# Fitting a minibinder to a transposase family protein

A phenylalanine sits almost at the tip of the target's chain, an aromatic ring in a site otherwise rich in arginine. The target is a transposase family protein from Hyphomicrobiales, possibly a single domain of it, and the binder has 84 residues in three helices.

Target sequence: MISRSKLARLSERNQHHGDQVSSVVPDPGRMIVERSDESNGVIIVSARAAVDRRSCPLCNRMSDRVHSRYVRKIADLPCAGTKVQLRLSARRFICEMTFCRRRIFVERFRELVVPERSRRTARLDTVVHHLGLALGGRPAAAFAKRLMIPVSNDTLIVSANFSAPSVFE

Starting binder: DERELVFEQLLQLEEEVDELAREASARGMARGARVLRTLLSSIRDYRRANENADVDVDAVWGVFFDHDDRFEDLKEDYERVVRQ

Folding the sequences together gives this model.
Amino acid sequence: MISRSKLARLSERNQHHGDQVSSVVPDPGRMIVERSDESNGVIIVSARAAVDRRSCPLCNRMSDRVHSRYVRKIADLPCAGTKVQLRLSARRFICEMTFCRRRIFVERFRELVVPERSRRTARLDTVVHHLGLALGGRPAAAFAKRLMIPVSNDTLIVSANFSAPSVFE
Amino acid sequence: DERELVFEQLLQLEEEVDELAREASARGMARGARVLRTLLSSIRDYRRANENADVDVDAVWGVFFDHDDRFEDLKEDYERVVRQ
């Protein structure tokens, strides 16, 4: 039999809902889709990160003070035969730690985009890589065009010929 | 002043890249160290050419963010390899 004290604690947690349910840390890679439009034969998905704070890359302290915003345009997998472009609203944060020499840093979208400077999502990069391996440069480029995958012949040749390890390996 | 801030941030980035290049070199990561030193030279050359010139501050911020994106990718990759 659960004691009255334990029952009261469980009841308070359920009514405070946030304490019990929100003990799960939000997924830092979670994205929020703000809108989706089709324009000139391209599906444009506007999205942002769900988290309100990011860590400074130098001191690792969290900041929620936004300096500025900009839009990143990133290709993603086609949807129903239509090219898809993500428009990520990226934030630049101020590091407010007085001991830290870093003042401005940009949020990163690790789980969605690898490497961060890529103009393609990680899942599109995977498809491009396998097309290059299976078909080689020119045939892969012709096939990618028919699949509405926006890549160049040179990209497919590099992907197929050089599955190079990290420069640090 | 915003101009002073962005050139300070370029110098700080230069120092961070140099530090990581030295770490990579000490670990025998010759290719990684070379890539980092190339990035270092790019930042340093730009800063020295422009820190006393009449330049658009927004353009300087653009250069900073482009190099910082490149550096952070390299740093993340380095840390992943070291952790293995």

Every structure and binding effect here is computed rather than measured. Each mutant is built on the current lead, the best design so far, beginning with the starting binder.

## Glu15His/Asp68Asn

Q: If you try Glu15His/Asp68Asn, what do you anticipate for binding?

A: A predicted decline. Binder Glu15 and Asp68 form salt bridges with target Arg101 and Arg102, respectively, and the mutant has no reliable placement. Losing negative charge probably hurts, though neither replacement is tested alone.

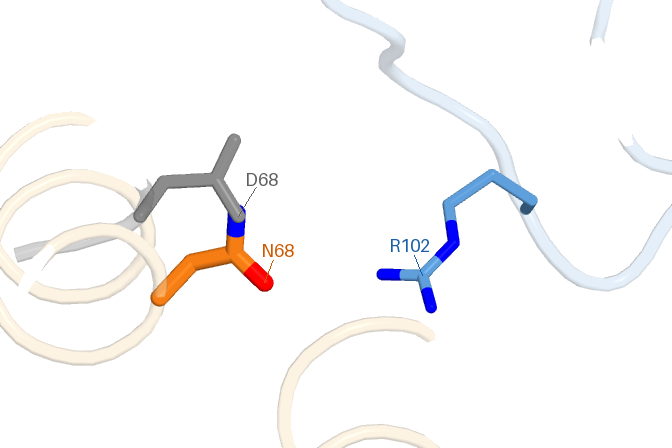
Asp68Asn beside target Arg102, with the old side chain gray, the new one orange and the target blue. Each close-up shows one of several predicted models, with close polar atoms joined by dashes; the discussion ignores those that don't recur across predictions.

## Gln12Glu

Q: Would you call Gln12Glu a stronger or weaker binder?

A: Weaker, by prediction. Gln12, in binder helix 1, hydrogen-bonds to target Arg101 and rests against it. Glutamate seems a natural partner for arginine, yet no convincing complex emerges. The contacts don't explain why.

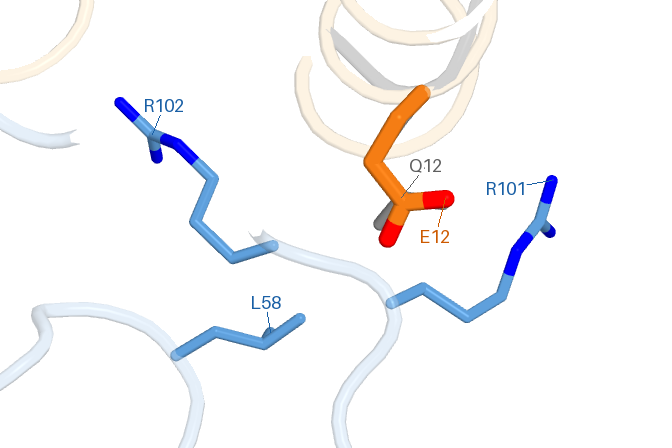
Gln12Glu overlaid on the earlier pose, near target Leu58, Arg101 and Arg102.

## Glu16Tyr/Gly32Thr

Q: Is Glu16Tyr/Gly32Thr stronger or weaker than the current lead?

A: Far weaker in the model, with no dependable pose. Binder Glu16 pairs with target Arg102, while binder Gly32 hydrogen-bonds to target Val167, backbone to backbone. Lost charge, added bulk or both could be responsible.

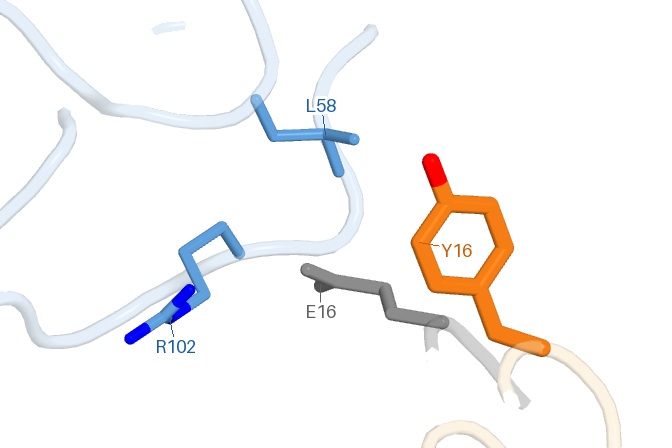
Glu16Tyr overlaid on the earlier pose, near target Leu58 and Arg102.

## Asp73Pro

Q: Would Asp73Pro mature affinity?

A: No, it erodes predicted affinity. Binder Asp73 forms a salt bridge with target Arg108 and hydrogen-bonds to the target backbone at Glu116 and Arg117. The mutant's placement is uncertain; proline's side chain offers neither interaction and may kink helix 3.

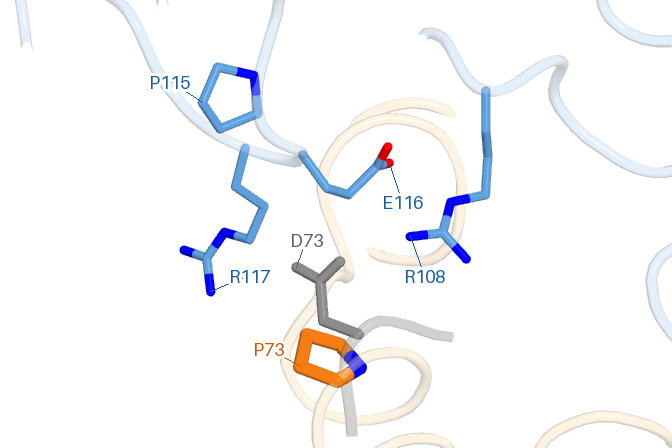
Asp73Pro with target Arg108, Pro115, Glu116 and Arg117.

## Glu76Asp

Q: Does Glu76Asp lose affinity?

A: No, it gains predicted affinity and becomes the current lead. Either acid at this helix 3 position bridges target Arg108 and Arg110. The shorter one may hold its charge more steadily, but the unchanged partners leave the reason open.

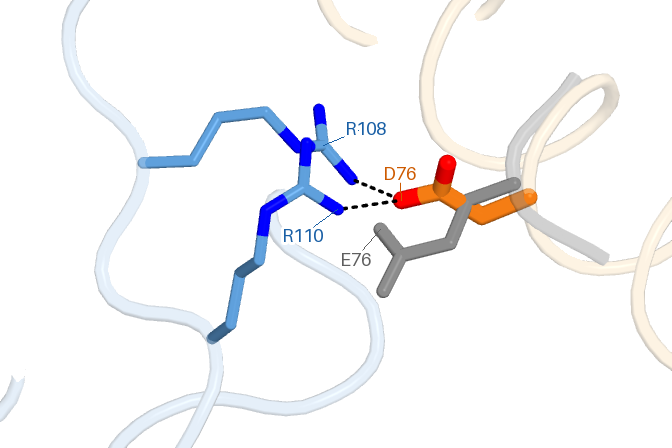
Glu76Asp with target Arg108 and Arg110.

## Ala24Ile/Leu74Phe

Q: Would Ala24Ile/Leu74Phe be preferred over the current lead?

A: No, the lead is predicted to bind far better. Binder Ala24 and Leu74 help cradle target Phe168. Enlarging both may crowd that ring out, which would fit the mutant's lack of a credible pose.

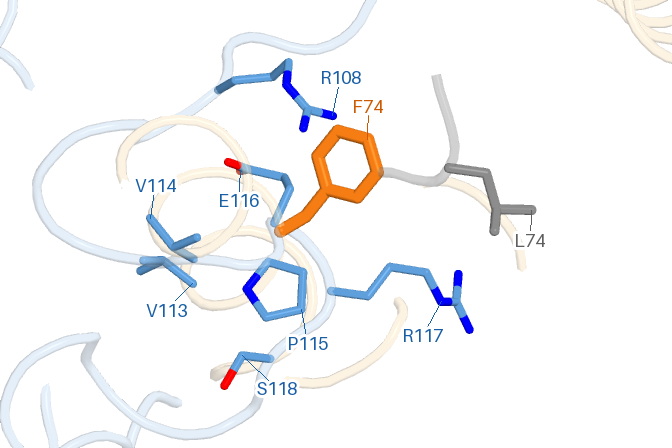
Leu74Phe overlaid on the earlier pose, near target Arg108 and Val113 through Ser118.

## Arg31Asn

Q: What would you anticipate from Arg31Asn?

A: Essentially no predicted change, so the lead stays. This helix 2 position loses its hydrogen bond to the backbone of target Ser166 but still leans on Val167, suggesting the bond is dispensable.

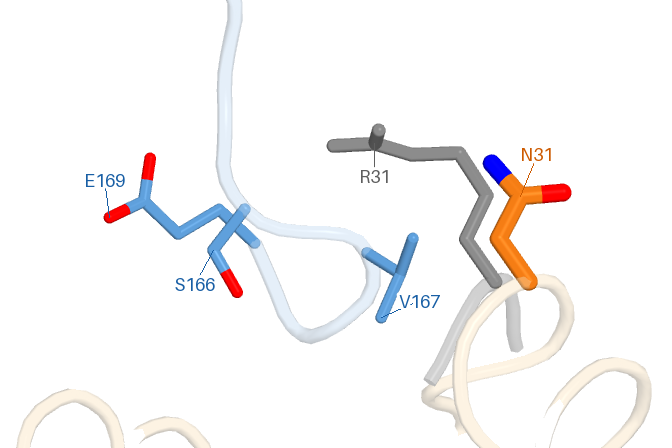
Arg31Asn with target Ser166, Val167 and Glu169.

## Gly32Tyr/Asp69Trp

Q: With Gly32Tyr/Asp69Trp, would you call the binder stronger or weaker?

A: Much weaker, as modelled. In the lead, binder Gly32 meets the backbone of target Val167, and binder Asp69 lies against target Arg117. The mutant cannot be placed reliably, and either new ring could be the obstacle.

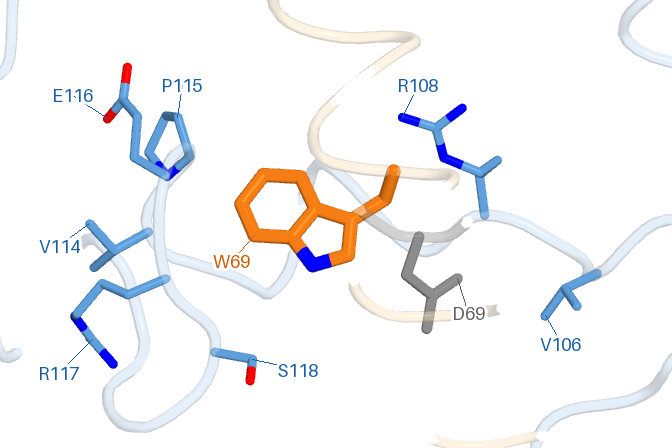
Asp69Trp with target residues including Val106, Arg108 and Arg117.

## Gly32Ile

Q: Is Gly32Ile stronger or weaker than the current lead?

A: Far weaker by prediction, with no trustworthy pose. Glycine probably lets helix 2 approach closely enough to bond with the backbone of target Val167. That also fits the threonine and tyrosine mutants, but here the position is tested alone.

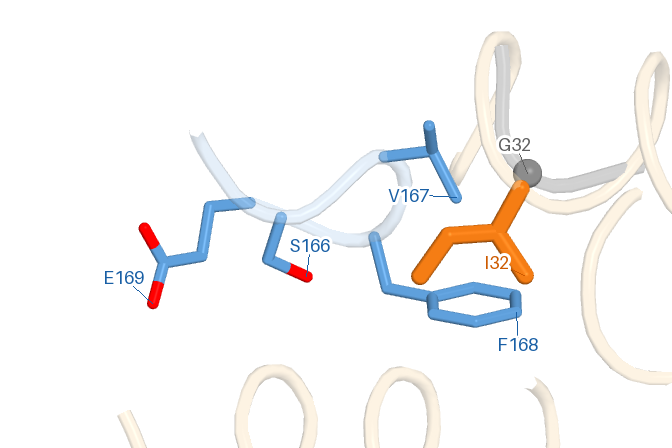
Gly32Ile overlaid on the earlier pose, near target Ser166 through Glu169.

## Leu11Glu/Asp69Glu

Q: Would Leu11Glu/Asp69Glu count as affinity-maturing?

A: Yes, predicted affinity rises, and both replacements join the lead. Binder position 11 has no stable target contact before or after. Binder residues 69 and 70 stop resting on target Arg117, and Glu69 only grazes target Arg72, Arg108 and Ser118. These contacts don't account for the gain.

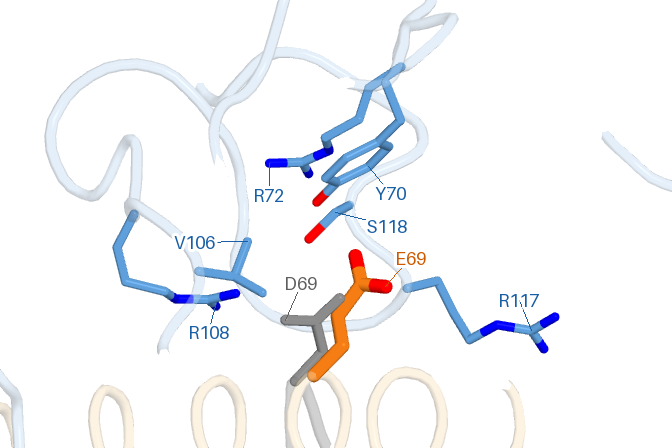
Asp69Glu with target residues including Arg72, Arg108, Arg117 and Ser118.

## Glu72Met

Q: Does Glu72Met lose affinity?

A: No, it gains computed affinity and becomes the current lead. Methionine gives up the salt bridge to target Arg102 but still lies against Pro57 and Arg108, whose hydrocarbon portions may favor a nonpolar neighbor.

Nearby shifts may contribute. Binder Glu69 gains a salt bridge to target Arg72, and binder Asp76 and Asp77 settle against target Pro115 and Glu116, although binder Lys75 loses its hydrogen bond to the target's Pro57 backbone.

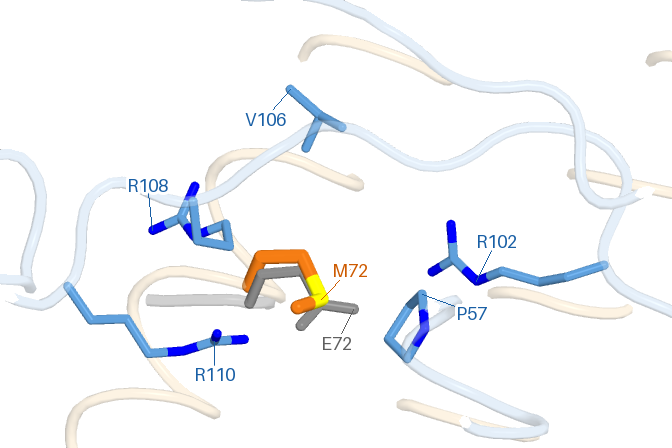
Glu72Met with target residues including Pro57, Arg102 and Arg108.

## Leu5Glu/Phe65Asp

Q: Would Leu5Glu/Phe65Asp be preferred over the current lead?

A: No, neither is predicted to bind better, so the lead stays. Binder Leu5 and Phe65 rest against target Arg103 and Arg92, respectively, and the acids form salt bridges with those same partners. Glu5 also hydrogen-bonds to target His67, while binder Gln9 switches backbone partners. The polar gains may merely offset lost hydrophobic burial.

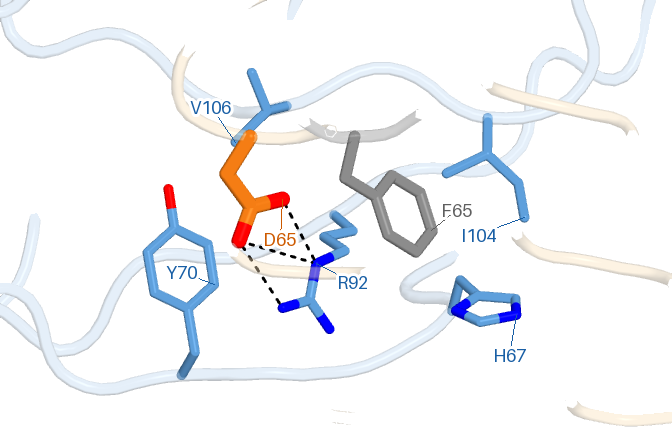
Phe65Asp with target residues including Tyr70, Arg92, Ile104 and Val106.

## Phe71Ala

Q: If you try Phe71Ala, what outcome do you anticipate?

A: A decline in predicted binding. Binder Phe71 only brushes target Arg102, and alanine makes no lasting contact. Among other shifts, binder Glu69 loses a hydrogen bond to target Tyr70. The ring may mainly support the binder's own fold.

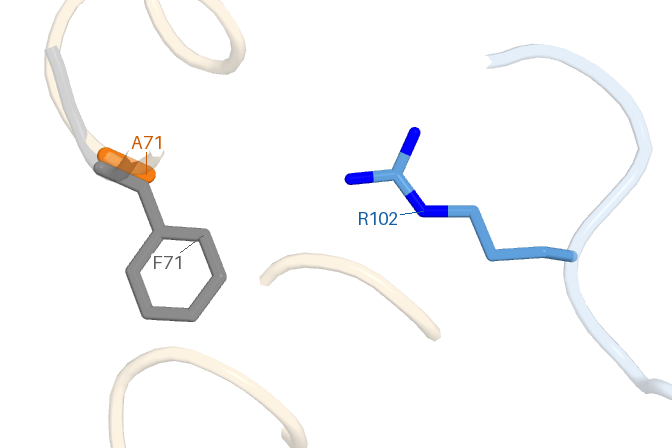
Phe71Ala beside target Arg102.

## Leu10Phe/Val81Ala

Q: Would you call Leu10Phe/Val81Ala stronger or weaker?

A: Much weaker, the prediction says. Binder position 81 keeps touching target Phe168 but loses Glu169, and binder Glu69 loses its bridge to target Arg72. Position 10 has no consistent target contact either way, but a ring there could disturb helix packing, so the cause is unresolved.

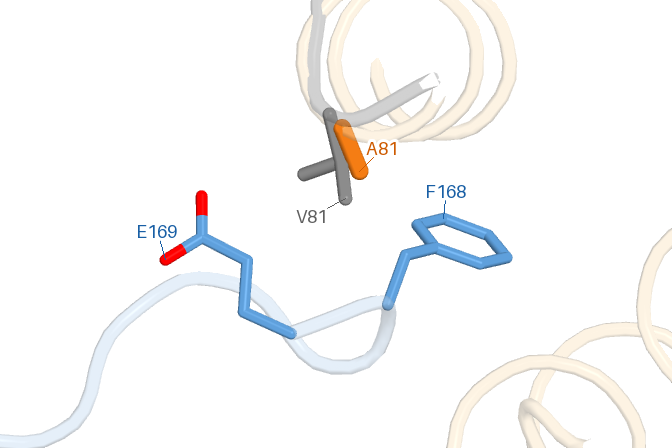
Val81Ala with target Phe168 and Glu169, the old binder overlaid on the new pose.

## Tyr78Trp

Q: Is Tyr78Trp stronger or weaker than the current lead?

A: Neither; it is predicted to be about on par and is not kept. Both rings sit against target Phe168, so this edge of the pocket seems to accept either.

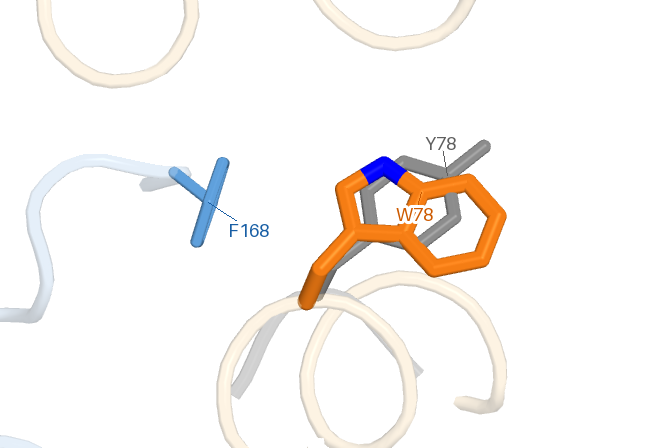
Tyr78Trp beside target Phe168.

## Phe71Arg

Q: Would Phe71Arg mature affinity?

A: No, it sharply erodes predicted affinity. The original ring scarcely reaches target Arg102, yet the mutant has no clear pose. As with alanine, internal support may be lost, and positive charge near the target's arginines could add repulsion.

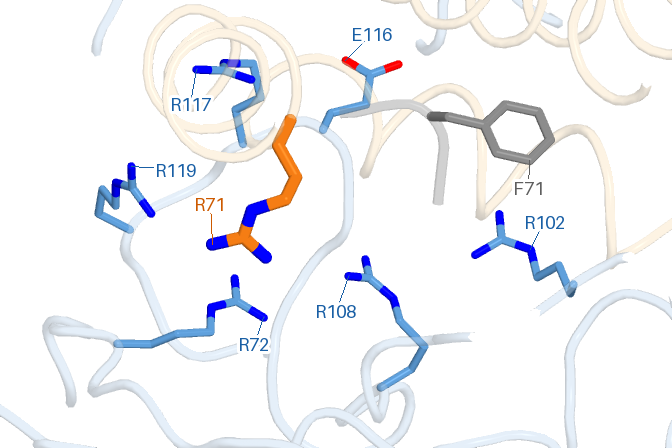
Phe71Arg overlaid on the earlier pose, with target residues including Arg72, Arg102 and Arg108.

## Phe64Gln

Q: Does Phe64Gln lose affinity?

A: Yes, a large loss is predicted. Binder Phe64 just skims target Arg102 and Ile104, and glutamine holds no regular contact. Further along helix 3, Glu69 loses its bond to target Tyr70 and Asp76 leaves target Pro115. This ring, too, may brace the binder.

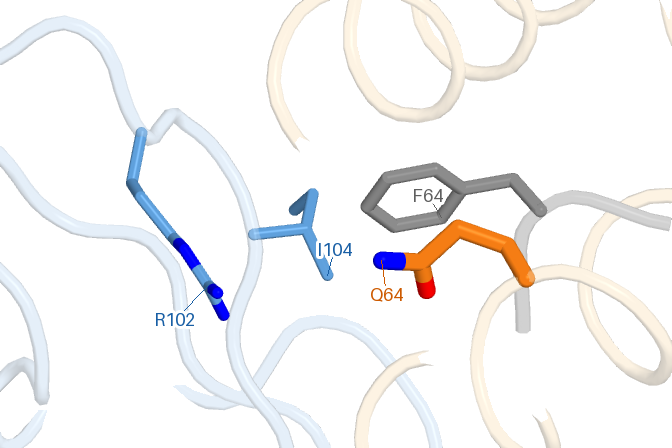
Phe64Gln with target Arg102 and Ile104.

## Leu11Glu/Asp69Glu/Glu72Met/Glu76Asp

The best design carries these four replacements. It is predicted to bind far better than the start, with a confidently modelled interface.

Final binder: DERELVFEQLEQLEEEVDELAREASARGMARGARVLRTLLSSIRDYRRANENADVDVDAVWGVFFDHDERFMDLKDDYERVVRQ

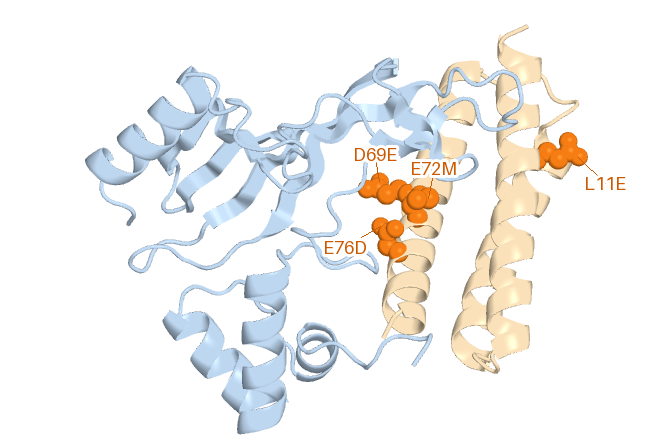
The final complex, with the target pale blue, the binder pale orange and the side chains changed from the start as orange spheres.

## What this target wants

The predictions favor a hydrophobic pocket for target Phe168, built from binder Ala24, Met29, Leu36, Leu74, Val81 and tyrosine or tryptophan at 78. Beside it, they favor glycine at 32 for the backbone bond to target Val167.

They also favor well-placed acids facing the target's arginines: Glu15 for Arg101, Glu16 and Asp68 for Arg102, Glu69 for Arg72, Asp73 for Arg108, and Asp76 for both Arg108 and Arg110. More acid is not always better, since binder Gln12 and Met72 each outperform glutamate in the models.

The predictions argue against bulk at binder position 32, proline at 73, and enlarging 24 and 74 together. They also favor keeping the binder's Phe64 and Phe71, however little those rings touch the target.